Nanobody design against a MobA-like NTP transferase domain-containing protein

The target was a MobA-like NTP transferase domain-containing protein from an Acidimicrobiia bacterium, and the binder was a 123-residue nanobody (VHH).

Target sequence: MGGRRRGGPRAHHPRLPFLPPGPARDCSHEAPVTAEAAGVLLAGGPSDALGEPVQLVDVGGRPLLERVVERLAWLDPLVVVLGWRAEEILEATDLSGAVVIINYDWEEGIGSSMRTGLDHLSRERIHRPALVTLANLPAIGEEHVRPLLAAHAGGVTLPVYRYDAGYPLLLDRSQWDRFMSRGLDPLDIALAHPEWVTEVRGDEHAPRRIRVPTDIEEALPRFGAA

Starting nanobody: QVQLVETGGGLVQAGGSLRLSCAASGSTSSIESYGWFRQAPGKEREFVATILVIIGKPYYADSVKGRFTISRDNGKNMVYLQMHSLKPEDTAIYYCAASNVIYSRGPRGYDYWGQGTQVTVSS

Predicted starting complex, target first:
């Protein structure tokens, strides 16, 4: 029970009482909004077998998490959920363009981080589908997401790679409560309910997770020359 | 449930300094970050600086790096913006903001806002 918990409902007054209606800027936001999905990047789990936080693995002089956030920055909003060693990760990173939240209950498992991220989107009244992916799957990018968006039909959309279904998951707004209330691994929840799922089948191997040091080079996406 | 009150605004010559203060009261235990935003006439409200409560780490807009410092007095629920080397383009209403999330550079990430304090930098 030691950690600070993120509080309950937000204040009921307008969030932006002094912002002008119909902003003139082009920085995110304005109507008509063309963003196709929000994002939830689950980055709260331990990486003990790796010997260091996966979020801080060096990629061309920068922490891996920063590179992953940049790769996913087209998602609006992008929510990053930290947990294990969050203070160290916050000290070592600048996650500009993302909303960063700490899940103090990270020890309950990845489902608790999923709940934290989706709850934030719900409280912010985001109605776009949510793309859910993991920090230890750094190769996931727009090329994995676009086919899911194209196939999306109001449920859960996920890729089926050569041998297995996997991340990322694309969740219609109508599905969020089902995932928040269960607290289990989101992929396991989806696979237990095939009637919710649209599969996008490909013949590629699943992207490699970073679990041990030998995974690092093979799991990294092509960050240009880095 | 959180009230923010800014003070310290005023008129200053270019190159001068000002220190803005923000007194936070109410249910502040849930606040994860405090920020300063500003809005010049006819422009959008823009990010200036934020400070994370848990680790005290500040973030700044590029336009103010090296000239402005955000800080916090944990015991007094006070947030400060020390401004040096002020320029006419720094003229704006400055708003204190507070958020239940750890980090956001956009105004959407902030739940509570002060009424603002005017800063005018004469050339």
């Amino acid at each position: 029970m030691g950690g600070r918990r993120r509080g309950g409902p937000r204040a009921h007054h307008p969030r932006l009482p002094f912002l002008p209606p119909g902003p003139a800027r082009d920085c995110s936001h304005e109507a008509p909004v063309t963003a196709e999905a929000a994002g939830v990047l689950l980055a709260g789990g331990p990486s003990d077998a790796l010997g260091e936080p996966v979020q801080l693995v060096d990629v061309g002089g920068r922490p891996l998490l920063e590179r992953v956030v940049e790769r996913l920055a087209w998602l609006d909003p992008l929510v990053v959920v930290l947990g294990w060693r969050a203070e160290e990760i916050l000290e070592a990173t600048d996650l500009s363009g993302a909303v960063v939240i700490i899940n103090y209950d990270w020890e309950e498992g990845i489902g608790s981080s999923m709940r934290t991220g989706l709850d934030h989107l719900s409280r912010e009244r985001i109605h776009r589908p949510a793309l859910v992916t993991l920090a230890n799957l750094p190769a996931i990018g727009e090329e994995h997401v676009r086919p899911l968006l194209a196939a999306h039909a109001g449920g859960v959309t996920l890729p089926v790679y050569r041998y297995d279904a996997g991340y990322p998951l694309l969740l219609d707004r109508s599905q969020w409560d089902r995932f928040m209330s269960r607290g289990l691994d989101p992929l396991d929840i989806a696979l237990a309910h095939p009637e919710w799922v649209t599969e996008v089948r490909g013949d590629e191997h699943a992207p490699r997770r970073i679990r041990v040091p030998t995974d690092i080079e093979e799991a990294l996406p092509r960050f240009g020359a880095a | 449930q959180v009230q923010l009150v800014e003070t310290g605004g005023g008129l200053v010559q270019a190159g001068g300094s000002l220190r803005l203060s923000c007194a936070a009261s109410g249910s502040t235990s849930s606040i994860e970050s405090y920020g300063w935003f500003r809005q010049a006439p006819g422009k959008e409200r823009e990010f200036v600086a934020t400070i994370l409560v848990i680790i005290g780490k500040p973030y700044y807009a590029d336009s103010v790096k090296g000239r402005f410092t955000i800080s916090r007095d944990n015991g007094k629920n006070m947030v400060y913006l020390q401004m040096h080397s002020l320029k006419p383009e720094d003229t704006a209403i400055y708003y204190c903001a507070a958020s239940n999330v750890i980090y956001s550079r956009g105004p959407r990430g902030y739940d509570y806002w002060g009424q603002g304090t005017q800063v005018t930098v004469s050339s």

The site on the target took in a strand (V99 to I102), helical residues (E87, L90, E91, H120 and E124) and loop residues (R10, T93 to A98, Y104 and I126). The starting nanobody faced the helix around L90 with CDR2 and lay along the strand with CDR3. Numbering is sequential along each chain and follows no antibody scheme. All complexes were computer models, and all binding outcomes were predictions drawn from them, with nothing measured. Each mutant was built on the current lead, initially the starting nanobody, and compared with it.

1. Introducing I31Y and I54D gave a large decline in predicted binding. In the lead, I31 in CDR1 had no consistent contact with the target, while I54 in CDR2 rested against target E87. The mutant could not be placed reliably, so its contacts were unknown. An aspartate beside E87 would bring two negative charges together, a plausible cause, although the bulky tyrosine at 31 may have contributed. Neither change was kept.

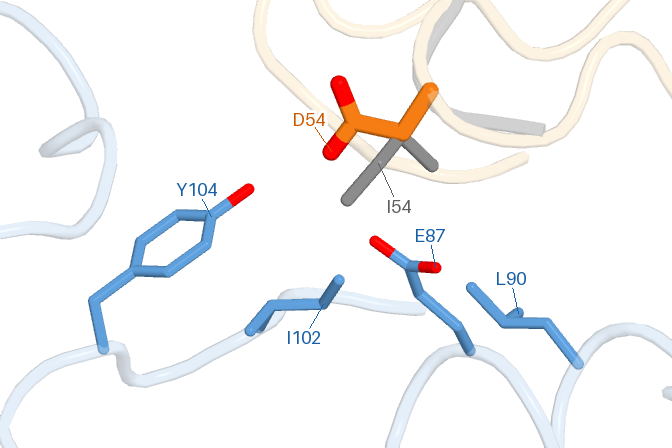
I54D near target E87, L90, I102 and Y104, with the mutant laid onto the earlier pose; the old side chain is gray, the new one orange and the target's residues blue. In every panel, a dashed line is a polar contact in that particular model; a bond that most other predictions lack is treated as absent in the text.

2. The K57E, D111E mutant was predicted to be a far worse binder than the current lead. K57 in CDR2 had donated hydrogen bonds to the backbone of target L90, E91 and T93, and D111 in CDR3 had sat near the like-charged target E124. No dependable pose emerged for the mutant. Glutamate cannot replace lysine as a donor to backbone carbonyls, which made K57E the stronger suspect, but the changes were not separated. The starting design remained the lead.

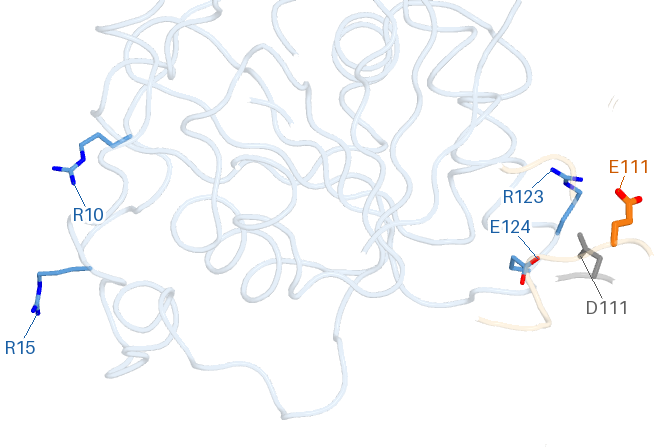
D111E with target R10, R15, R123 and E124.

3. The S30Q, Y103M mutant was a keeper, predicted to bind the target better. Position 30 in CDR1 made no lasting contact as either residue. In CDR3, Y103 had hydrogen-bonded to target D94 and lain against L95, S96 and V100. In a shifted pose, M103 gave up D94 and L95 but kept the packing with S96 and V100 and the main-chain hydrogen bond to V100. A flexible nonpolar chain may have fitted beside the strand more easily than a ring, though the gain could not be assigned to one change. Both were carried forward.

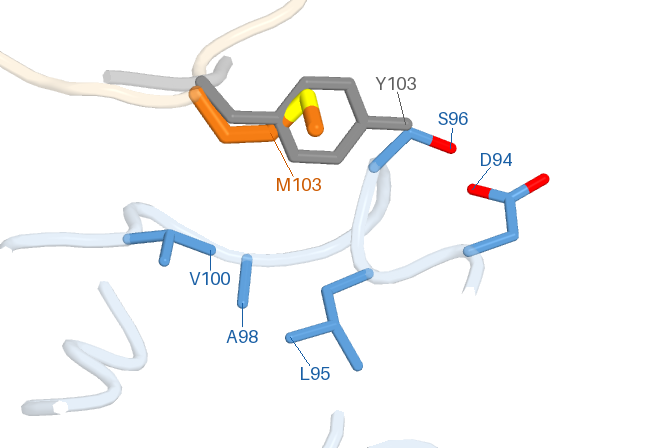
Y103M with target D94, L95, S96, A98 and V100.

4. The sequence containing V101Y was computed to bind the target much more loosely. V101 in CDR3 had packed against target V99 and I101. The tyrosine kept both and added packing and a hydrogen bond with target H120. However, the binder moved: its M103 lost contact with target S96 and the main-chain bond to V100, and its E32 lost a hydrogen bond to target Y104. Making room for the ring apparently cost more in strand pairing than the new contacts repaid, and the change was dropped.

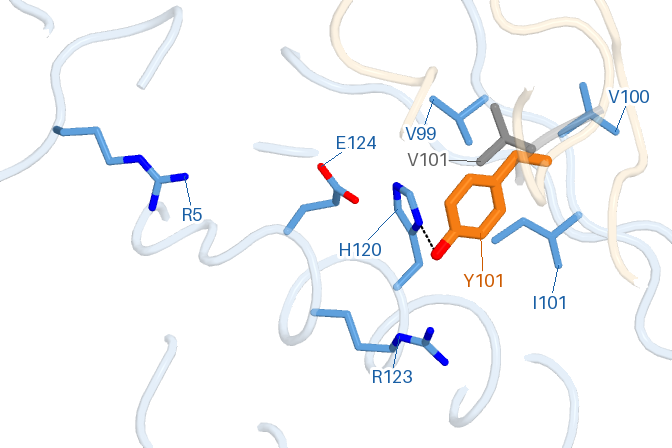
V101Y with target V99, V100, I101 and H120.

5. Predicted affinity for the target after R105Y: about unchanged. In the current lead, R105 in CDR3 leaned on target S96. The tyrosine lay instead against target P77, G97 and V99, and in the altered pose binder Y59 lost its hydrogen bond to the backbone of target T93. The new packing and the lost contacts may have roughly cancelled. The lead kept R105.

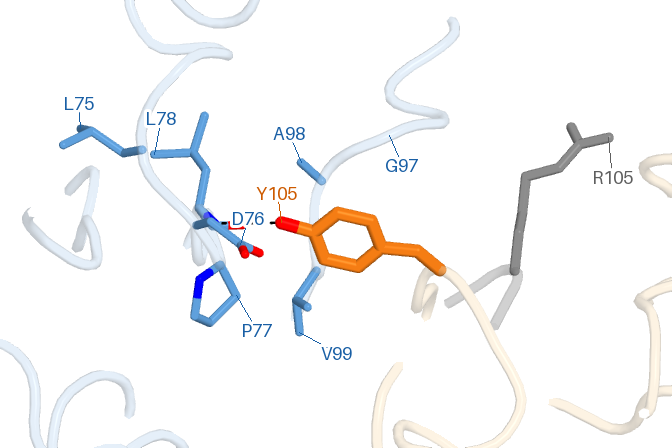
R105Y with target P77, G97, A98 and V99.

6. The V101L mutant's affinity for the target was estimated to be higher than that of the current lead. Leucine preserved valine's contacts with target V99 and I101 and also reached H120. As the pose adjusted, binder Y59 lost its bond to the target T93 backbone, and binder D111 was no longer close to the like charge of target E124. Unlike tyrosine, leucine reached H120 without breaking the main-chain bond between binder M103 and target V100, suggesting room for a modestly larger aliphatic group. This mutant became the lead.

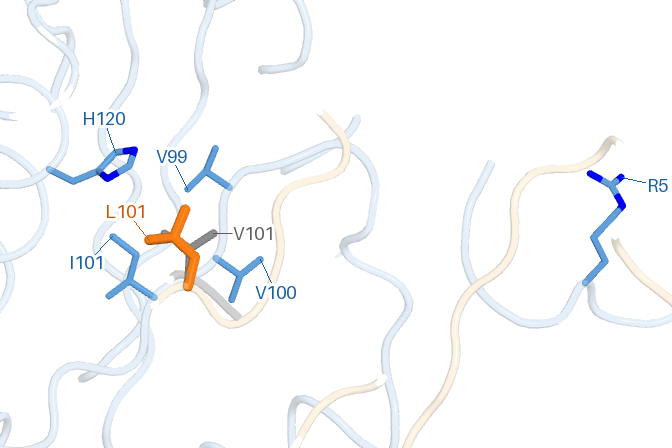
V101L with target V99, V100, I101 and H120.

7. Introducing M103F produced a steep decline in modelled binding. Phenylalanine made the same contacts as methionine, touching target S96 and V100 and pairing with the V100 backbone. The pose shifted, with binder I102 gaining contact with target I101 and binder L101 losing target V99. The contacts at 103 did not explain so large a drop, though a rigid ring may have pushed the neighbouring residues out of their best fit. M103 stayed.

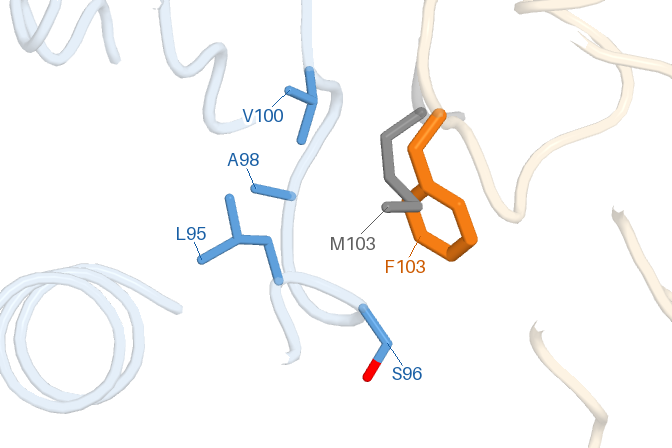
M103F with target L95, S96, A98 and V100, the old binder laid onto the new pose.

8. The R105Q, D111Q mutant was predicted to be a better binder than the current lead. Where R105 had only rested against target S96, Q105 also hydrogen-bonded to S96 and to the G97 backbone. D111 had no regular partner, and Q111 only grazed target R10. In the new pose, binder Y59 bonded to the backbone of target T93 and L95 and binder I102 met target I101, while binder E32 lost its bond to target Y104. The amide seemed well matched to the polar groups of this loop, though removing a negative charge near an acidic site may also have helped. Both changes entered the lead.

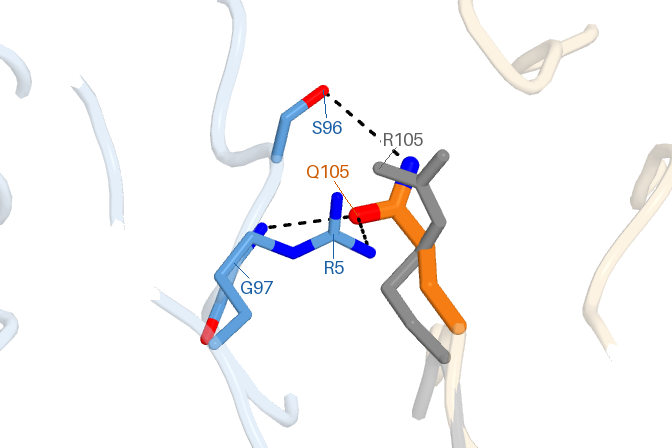
R105Q with target R5, S96 and G97, the old binder laid onto the new pose.

9. The K57E, G109K mutant was one to drop, predicted to bind the target far worse. K57 had still held the backbone of target L90, E91 and T93, whereas G109 in CDR3 had no stable contact. The mutant gave no trustworthy pose. K57E had now fared badly alongside two different changes, which strengthened the inference that these carbonyls at the end of the helix favor a positively charged donor, although it had not been tested alone.

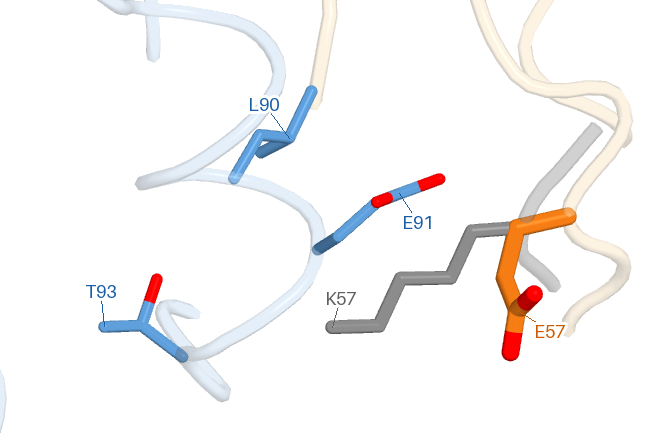
K57E with target L90, E91 and T93.

10. The sequence containing M103V and P107H was expected to bind the target far more loosely. In the current lead, M103 nestled against target L95 and V100 and paired with the V100 backbone, while P107 in CDR3 had no persistent contact. The mutant's position on the target was uncertain. Short, branched valine may have lacked methionine's reach, or losing proline may have loosened the CDR3 loop. Both changes were discarded.

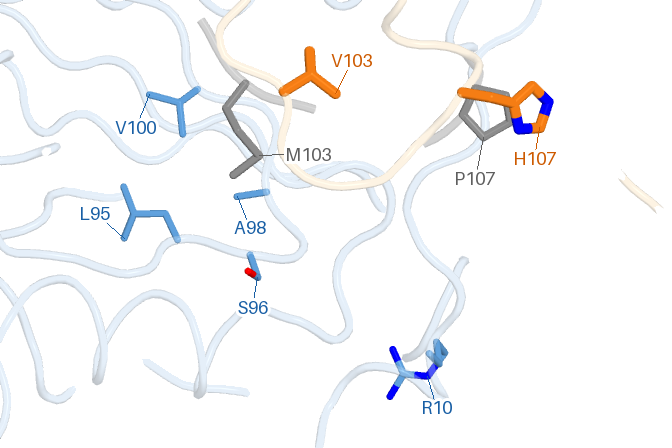
M103V and P107H with target R10, L95, S96, A98 and V100.

11. Computed affinity for the target after Y59H and R108W: sharply reduced. Y59 in CDR2 had covered target D94 and L95 and bonded to the backbone of T93 and L95, but the shorter histidine only brushed D94 and S96. In CDR3, R108 had skimmed target E124 and I126, and tryptophan packed against E124. With the binder repositioned, its Q105 lost the bonds to target S96 and G97, and its I102 lost target I101. The weaker hold on the target loop probably outweighed the added packing, though either change could have caused the shift. The lead was unchanged.

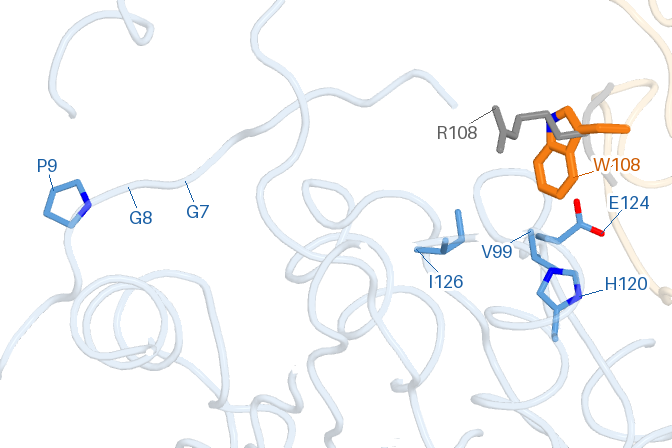
R108W with target V99, H120, E124 and I126.

12. The Y59E, Y112I mutant's affinity was estimated to be far lower than that of the current lead. Y59 had gripped the target loop from T93 to L95, while Y112 in CDR3 had no settled contact. No reliable complex was obtained. Glutamate would remove the ring and its hydroxyl donor and put a negative charge near target D94, a likely penalty, but an effect of Y112I on the shape of CDR3 could not be excluded. Neither change was retained.

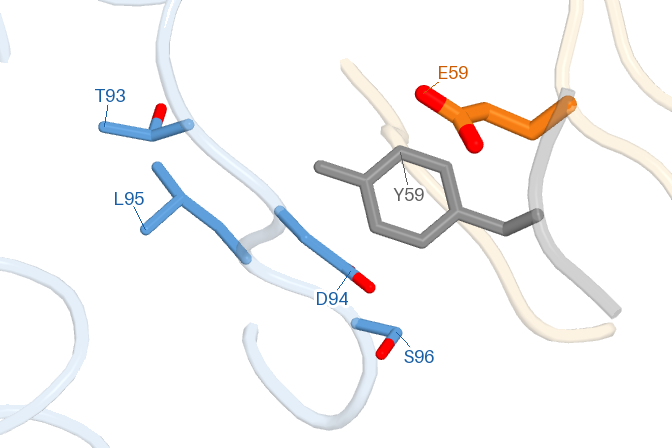
Y59E with target T93, D94, L95 and S96.

13. Introducing R108Y led to a decline in predicted binding. Arginine had made glancing contact with target E124 and I126, and tyrosine kept only a light touch on E124. The pose moved, and binder Q105 lost its hydrogen bond to target S96, as it had in the mutant carrying R108W. Despite its sparse contacts, arginine may have helped orient the binder through attraction to E124. R108 stayed in the lead.

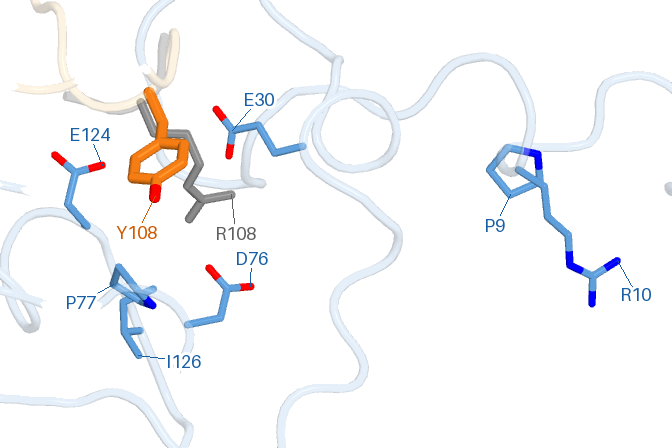
R108Y with target P9, R10, E124 and I126.

14. The I55Y, Y112F mutant was modelled as a much worse binder than the current lead. I55 in CDR2 had fitted against target E87, L90 and E91; tyrosine kept the glutamates but lost the nonpolar L90. Position 112 had no consistent contact before or after. In the shifted pose, binder Y59 gained packing with target S96 but lost its bond to T93, binder L101 left target V99, and binder Q105 lost its bond to S96. A poor fit of the ring against the helix seemed the likelier cause, though Y112F was not ruled out. The mutant was set aside.

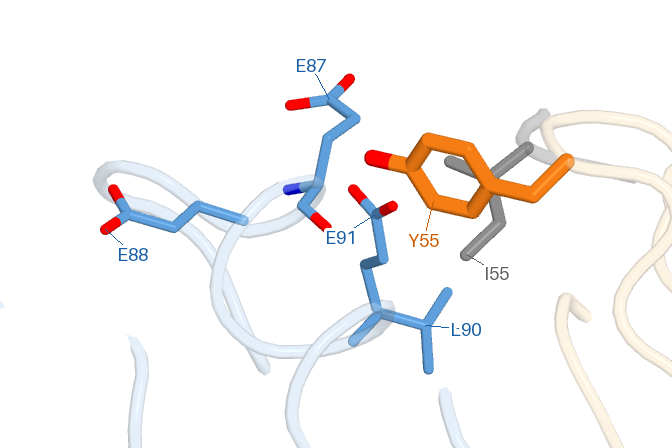
I55Y with target E87, E88, L90 and E91.

The best design overall was mutant 8, which carried S30Q, V101L, Y103M, R105Q and D111Q. It was predicted to bind far better than the starting nanobody, and its interface was modelled with confidence.

Final sequence: QVQLVETGGGLVQAGGSLRLSCAASGSTSQIESYGWFRQAPGKEREFVATILVIIGKPYYADSVKGRFTISRDNGKNMVYLQMHSLKPEDTAIYYCAASNLIMSQGPRGYQYWGQGTQVTVSS

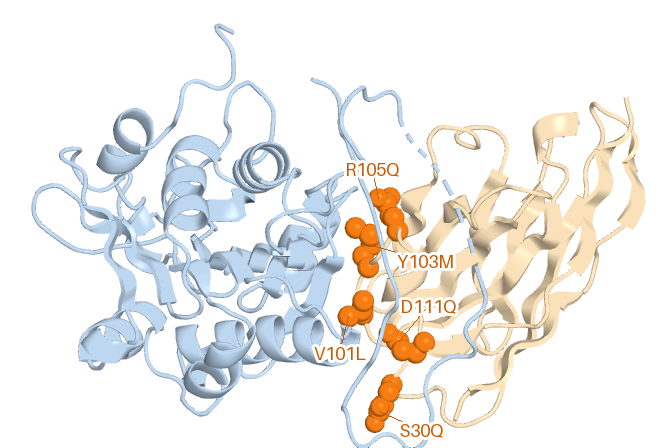
The whole final complex, with the target pale blue, the binder pale orange and the side chains that differ from the start as orange spheres.

The predictions favored a CDR3 that paired its backbone with target V100 through binder I102 and M103 and covered the strand with nonaromatic, nonpolar side chains. Leucine at binder position 101, spanning target V99, I101 and H120, was the only gain traced to a single change. Methionine was preferred at 103 and a hydrogen-bonding glutamine at 105, beside target S96 and G97, though each arrived with a second change. At the edge of the interface, arginine at 108 did better than tyrosine.

In CDR2, the predictions favored keeping the aliphatic I54 and I55 against the target helix, K57 as a charged donor to its backbone carbonyls, and Y59 on the adjoining loop, with the caution that all of this evidence came from paired changes. They argued against acidic residues at binder positions 54, 57 and 59, which faced an already acidic surface, and against aromatic rings at 101, 103 and probably 55. Extra contacts from a bulky side chain brought no predicted benefit when the strand pairing or the hydrogen bonds to the target loop were lost in exchange.